# Editing a minibinder against a ParD family antitoxin

A phenylalanine sits in a loop between two helices of the target, a type II toxin-antitoxin system ParD family antitoxin from a Planctomycetaceae bacterium. That loop and the flanking helices form the site for a 94-residue helical minibinder.

Target sequence: MTITVPPEFAQFVAERIASGRFRSEEDALTEALDLLRRREQKLEALRAEIQIGLDAIEAGRIHPFDAEDIIRRGRERLSGQSSADA

Starting binder: SMKKAALKALEKGLLEGIDKIADFLKEALGPKMAKKVEEMRAFLKSEARKFAGRIDEEIDEMSDEEFGQALLATSVHFRAKSLEQVNALIDEAQ

Folding the sequences together gives this model.
Amino acid sequence: MTITVPPEFAQFVAERIASGRFRSEEDALTEALDLLRRREQKLEALRAEIQIGLDAIEAGRIHPFDAEDIIRRGRERLSGQSSADA
Amino acid sequence: SMKKAALKALEKGLLEGIDKIADFLKEALGPKMAKKVEEMRAFLKSEARKFAGRIDEEIDEMSDEEFGQALLATSVHFRAKSLEQVNALIDEAQ
């Protein structure tokens, strides 16, 4: 299978080859595929990070962000007291 | 949309809470630690904005259930990140 620049992008790519931005049509298509791959990897990483939080919740670590609680724990730590939770 | 408003509310709450935590630490740990507290503030706020932005990019592809789980997971994640940073700075100051 041979992949070529679709007609709707032909002028855009041709102009960038003429200016030296791309070395060739193959170079432009390779860069486009690399960008797509990096975007897909970023989306996969986000879903994996969300799953880590969900796994923590399933394990019973259901502690949403609460600035006042975090400050209270910090104050206790400074005084030599500590909470059972991390 | 309702989802975007909820996400923006979470982000705002994280940013405001991080500021409160940083203000507490600056007062509690004194001027020797002030630069490191400001670095923590900047780090956590940058991370909160980035994470909210990543969810916003996917928001229209999420079901209502998946979105609700993402908000809760984000909140839980940032509680853990924030507590880790707070504890590290307190330990360093002592």

All structures and binding effects here are model predictions, and experiments might show something different. Each trial edits the binder and is compared with the incumbent, the best design so far.

## Trial 1: Ala73Lys

What does Ala73Lys do in the binder's third helix? It is predicted to weaken binding and is discarded. Alanine nestles against the target's Ile50, Gly53 and Leu54, while lysine finds no lasting contact, and the binder's Phe51 loses its hold too. A long, charged chain probably fits poorly against this close, nonpolar surface.

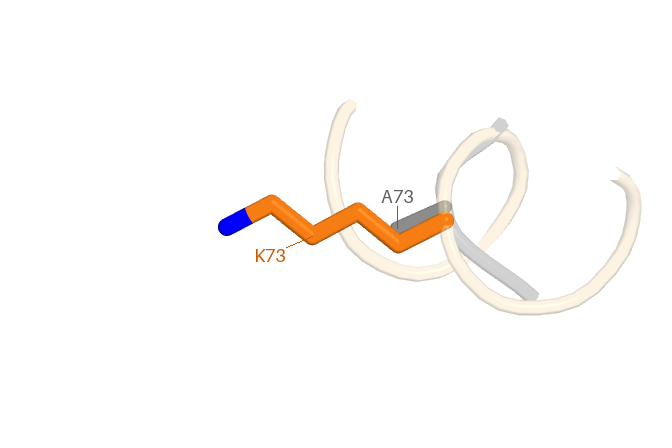
Ala73Lys, with the old binder laid onto the new pose, the old side chain gray and the new orange; target residues, blue in close-ups, are too distant to be drawn. Here and below, any dashes link polar atoms that lie close in one sampled model; the text goes by what most predictions agree on, which may be fewer bonds.

## Trial 2: Phe51Tyr

How does Phe51Tyr fare in the second helix? Predicted affinity is essentially unchanged, so phenylalanine stays. It lies against the target's Leu46, Glu49 and Ile50, whereas tyrosine only grazes Glu49. That packing seems to contribute little.

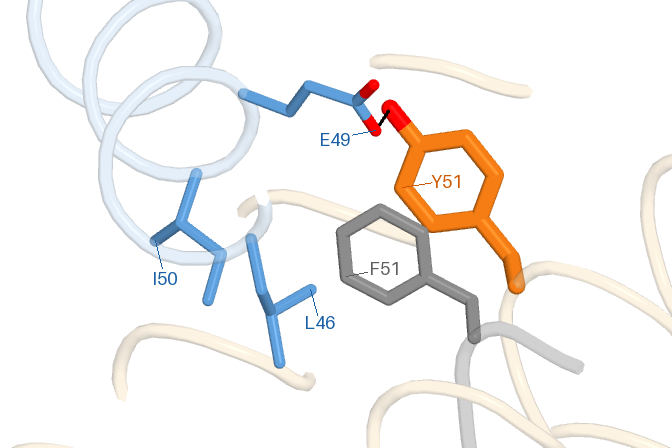
Phe51Tyr with target Leu46, Glu49 and Ile50.

## Trial 3: Glu58Asp/Leu83Asn/Asp91Arg

What follows from Glu58Asp/Leu83Asn/Asp91Arg? The design ranks lower and is dropped. Asp58 still touches the target's Leu43, but polar Asn83 largely gives up leucine's contact with target Ile70. Arg91 replaces a salt bridge to target Arg77 with neighboring positive charges. Either of these last edits could be costly.

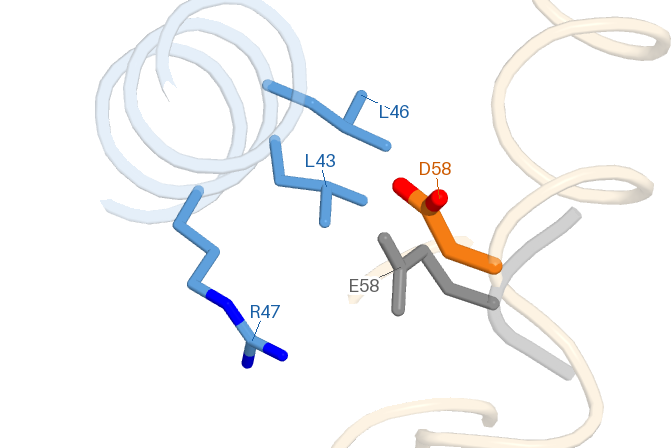
Glu58Asp with target Leu43, Leu46 and Arg47.

## Trial 4: Leu14Pro/Phe24Trp/Asp91Tyr

How does the binder respond to Leu14Pro/Phe24Trp/Asp91Tyr? The set is predicted to diminish binding, and the incumbent stands. Pro14 keeps contact with target Phe65, and Trp24 adds target Leu78 to the old ring's partners, but Tyr91 loses the bridge to target Arg77. That loss, or proline straining the first helix, may outweigh the added packing.

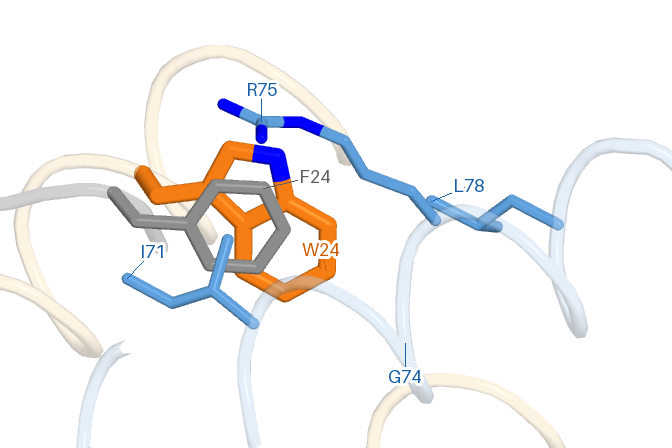
Phe24Trp with target Ile71, Gly74, Arg75 and Leu78.

## Trial 5: Glu66Ser

What is the effect of Glu66Ser, in the third helix? The ranking holds level, and glutamate is retained. Its salt bridge to the target's Arg47 disappears, and serine makes no stable contact instead. The pair appears dispensable, perhaps because water competes for both charges.

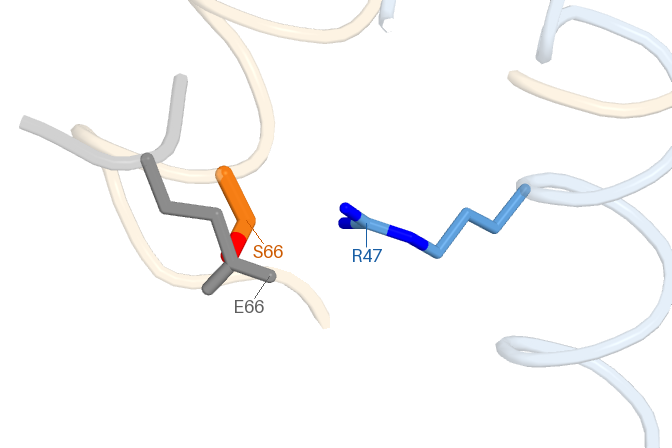
Glu66Ser with target Arg47.

## Trial 6: Glu58Phe

What happens with Glu58Phe, in the second helix? It is predicted to strengthen binding and becomes the incumbent. Glutamate touches only the target's Leu43, while the ring also rests against Arg39 and Lys42. Those charged residues have long hydrocarbon stems, which probably join the leucine in a nonpolar bed for the ring.

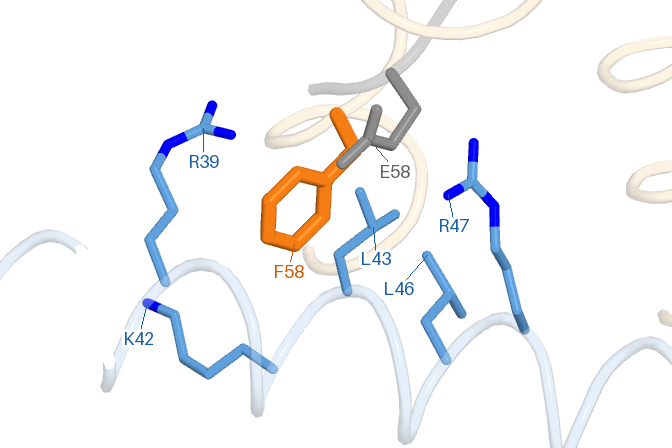
Glu58Phe with target Arg39, Lys42, Leu43, Leu46 and Arg47.

## Trial 7: Phe24Ser/Arg79Trp/Ile90Thr

Where does Phe24Ser/Arg79Trp/Ile90Thr land? It ranks alongside the incumbent and is not adopted. Trp79 keeps arginine's contacts with the target loop, adds packing against target Ile70 and Arg73, and hydrogen-bonds to Asp69. Ser24 and Thr90 cover less of the target's last helix, though the serine hydrogen-bonds to its Arg75. Gains and losses may cancel.

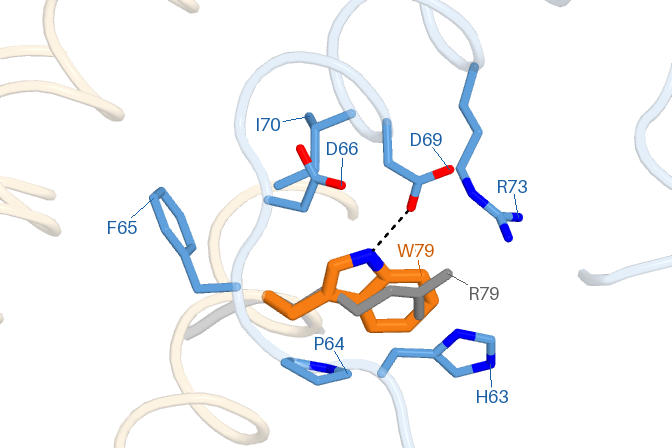
Arg79Trp with target His63, Pro64, Phe65, Asp66, Asp69, Ile70 and Arg73.

## Trial 8: Arg54Lys/Ala73Ser/Arg79Glu

What comes of Arg54Lys/Ala73Ser/Arg79Glu? Predicted affinity is higher, and all three edits are carried forward. Lys54 preserves the salt bridge to target Glu49. Ser73, still small, adds hydrogen bonds to the backbone of target Glu49 and Ile50.

Glu79 removes a positive charge near target Arg73, extends its packing to Ile62 and Ile70, and hydrogen-bonds to the Asp66 backbone, although it lies near the target's negative Asp69. The new backbone bonds plausibly help, but no edit can be credited alone.

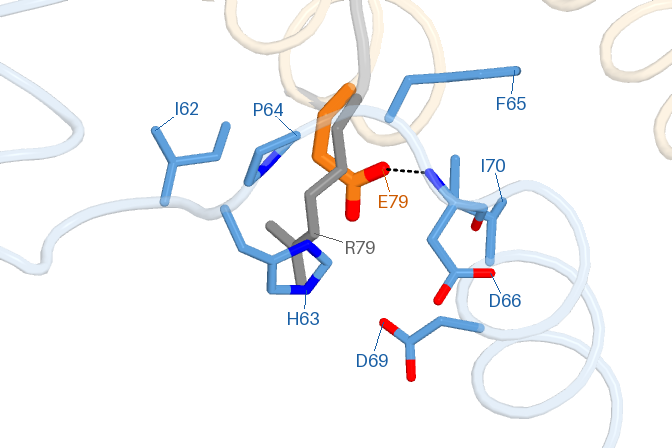
Arg79Glu with target Ile62, His63, Pro64, Phe65, Asp66, Asp69 and Ile70.

## Trial 9: Gln94Glu

Does Gln94Glu, at the binder's tip, alter the prediction? Binding is predicted to stay much the same, so glutamine remains. Glutamate trades a hydrogen bond to target Gln81 for a salt bridge to Arg77, apparently an even exchange.

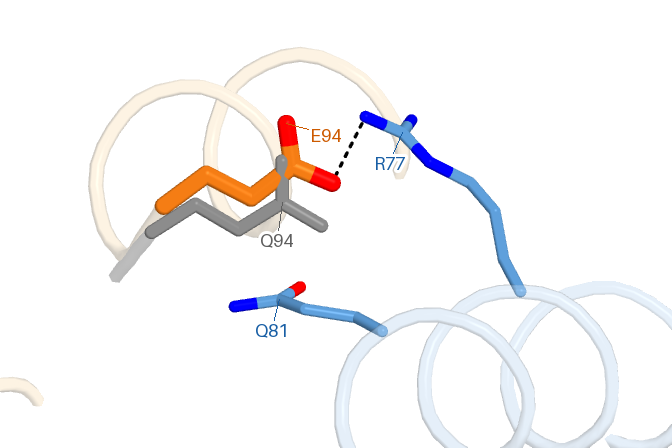
Gln94Glu with target Arg77 and Gln81.

## Trial 10: Phe58Gln/Glu79Asp/Leu83Gln

How does Phe58Gln/Glu79Asp/Leu83Gln compare? Predicted affinity is lower, and the edits are set aside. Gln58 touches target Leu43 and Leu46 but leaves Arg39 and Lys42. The shorter Asp79 keeps the backbone bond and gains one to target His63, yet no longer reaches Ile62 or Ile70. Gln83 still meets target Ile70. Losing the ring is a likely contributor, given trial 6.

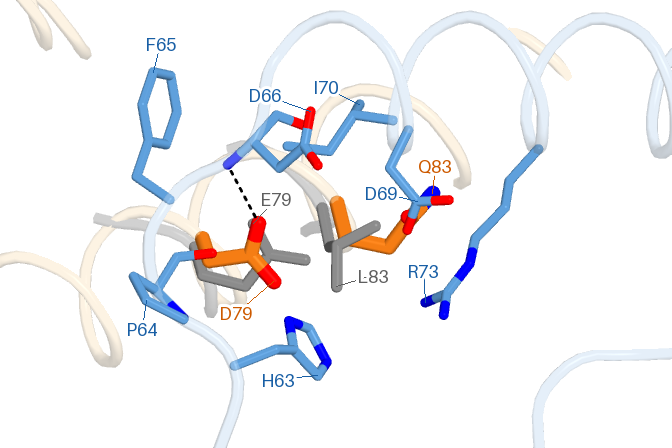
Glu79Asp and Leu83Gln with target His63, Pro64, Phe65, Asp66, Asp69, Ile70 and Arg73.

## Trial 11: Glu61Arg

What does the charge reversal Glu61Arg do? It leaves the ranking about where it was and is not kept. Glutamate pairs with the target's Arg39 while sitting near Glu40; arginine pairs with Glu40 while sitting near Arg39, and also touches Leu43. Either charge seems to meet both attraction and repulsion.

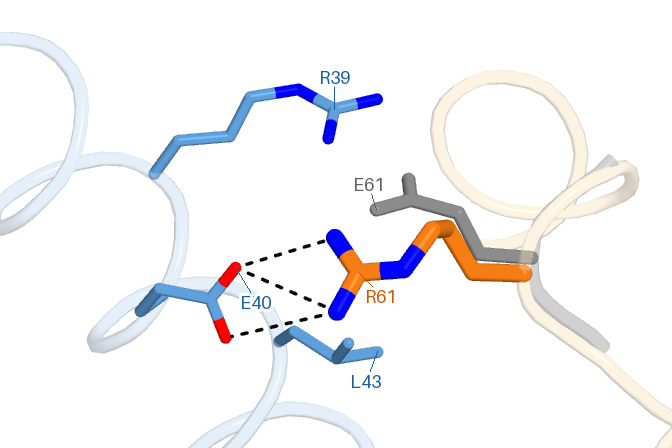
Glu61Arg with target Arg39, Glu40 and Leu43.

## Trial 12: Lys20Arg/Phe24Tyr/Ser75Met

What results from Lys20Arg/Phe24Tyr/Ser75Met? Predicted affinity hardly moves, and the incumbent stays. Arg20 maintains the salt bridge to target Glu68, and Tyr24 keeps the ring's packing while adding a hydrogen bond to the target's Arg75 backbone. Met75 trades serine's side-chain bond to target Phe65 for packing. Their backbone-to-backbone bond survives, which may explain the tolerance.

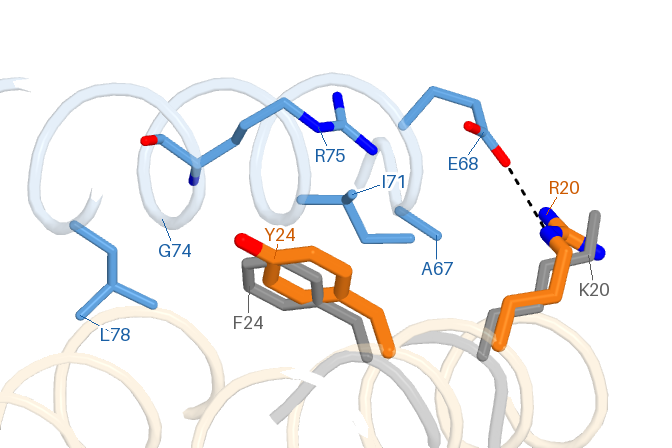
Phe24Tyr and Lys20Arg with target Ala67, Glu68, Ile71, Gly74, Arg75 and Leu78.

## Trial 13: Val76His

How does Val76His play out in the third helix? It ranks lower, so valine stays. Valine fits among the target's Gly53, Ile57, Ile62 and Pro64. Histidine leaves Gly53 for His63, and the binder's Ser73 and His77 lose their bonds to the target's Glu49 backbone. The larger, more polar ring probably shifts this snug region.

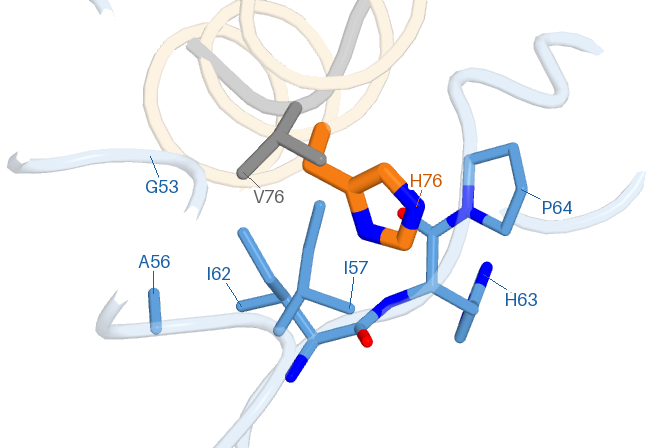
Val76His with target Gly53, Ala56, Ile57, Ile62, His63 and Pro64.

## Trial 14: Phe51Arg/Ser73Val/Gln94Ser

What about Phe51Arg/Ser73Val/Gln94Ser? The design ranks roughly level and is passed over. Arg51 turns a contact with target Glu49 into a salt bridge, while Ser94 only brushes target Gln81. Val73 gives up serine's backbone bonds and lies against target Ile50, Gly53 and Leu54, as alanine did. Compact side chains of either polarity seem acceptable there, though the other edits could mask a cost.

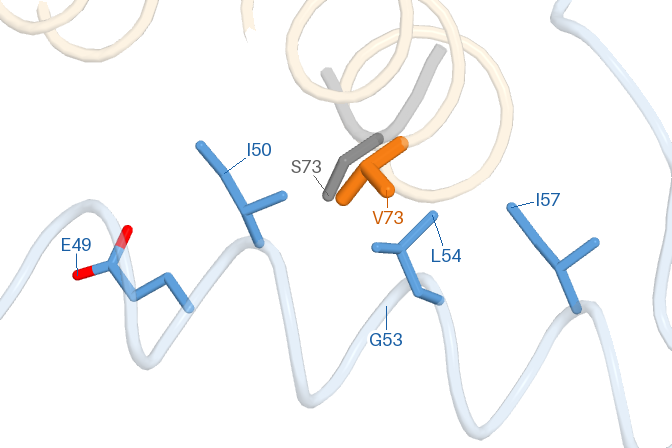
Ser73Val with target Glu49, Ile50, Gly53, Leu54 and Ile57.

## Trial 15: Ile90Gln

What does Ile90Gln bring, late in the third helix? There is no clear change in predicted affinity, and isoleucine is retained. Glutamine loses contact with target Leu78 but hydrogen-bonds to Arg77 and the Gly74 backbone. Polar bonds apparently compensate for the lost packing.

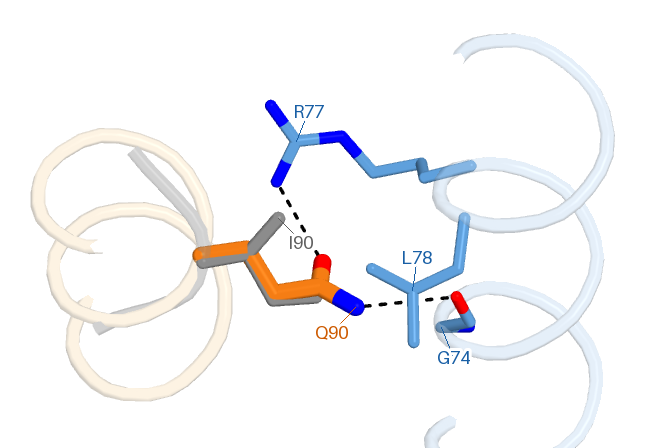
Ile90Gln with target Gly74, Arg77 and Leu78.

## Trial 16: Phe78Ile

How does Phe78Ile turn out, facing the target loop? It is predicted to boost binding and joins the incumbent. The binder's phenylalanine only skims target Phe65, whereas isoleucine settles against it. The smaller, branched side chain probably matches the space beside the target's ring more closely.

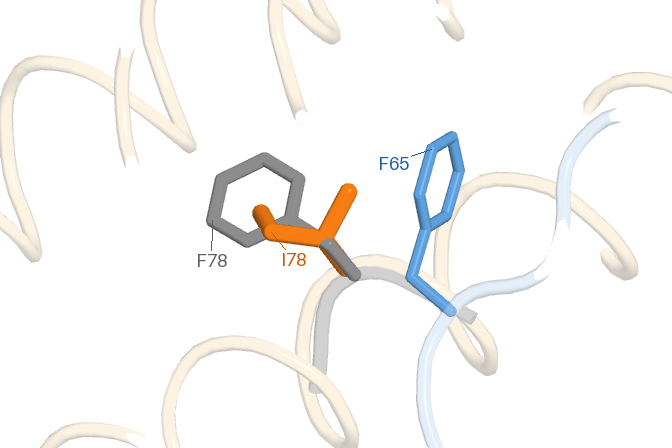
Phe78Ile with target Phe65.

## Trial 17: Asp91Glu

Does Asp91Glu make a difference? Predicted affinity is about equal, so aspartate stays. Both acids form a salt bridge with target Arg77, whose flexible side chain can presumably accommodate either length.

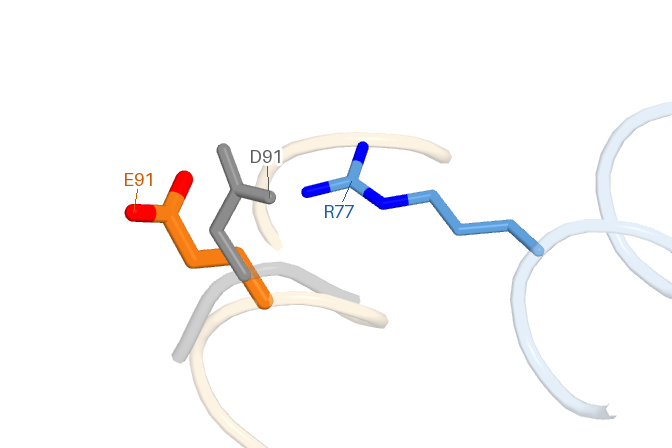
Asp91Glu with target Arg77.

## The resulting design

The best design is the incumbent from trial 16, carrying Arg54Lys/Glu58Phe/Ala73Ser/Phe78Ile/Arg79Glu. It ranks far higher than the start, and its interface is predicted with confidence.

Final binder: SMKKAALKALEKGLLEGIDKIADFLKEALGPKMAKKVEEMRAFLKSEARKFAGKIDEFIDEMSDEEFGQALLSTSVHIEAKSLEQVNALIDEAQ

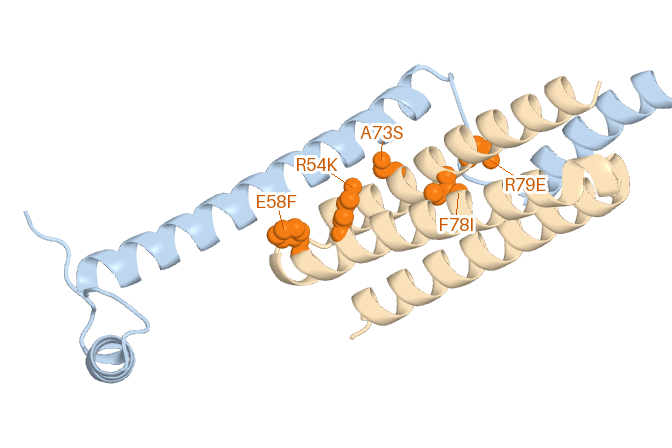
The whole final complex, with the target pale blue, the binder pale orange and side chains that differ from the start as orange spheres.

## What this target wants from a binder

The predictions favor well-fitted nonpolar packing. Target Phe65 is met by the binder's Leu14, Ile21 and Ile78, with isoleucine preferred to phenylalanine at 78, and by a backbone hydrogen bond from position 75. Binder position 58 favors phenylalanine over glutamate against target Arg39, Lys42 and Leu43.

Near target Gly53, the predictions favor compact side chains: serine, alanine or valine at binder position 73, and valine at 76. Lysine at 73 and histidine at 76 are best avoided. Glutamate at 79 reaches along the target loop, though its support comes only from combined edits.

Leucine at binder position 83 and an acid at 91, facing target Ile70 and Arg77, are prudent to keep, and proline at 14 prudent to avoid, although none of these choices was isolated. Binder positions 51, 61, 66, 90 and 94 tolerate the substitutions tried, and making or breaking salt bridges among them does little to predicted affinity.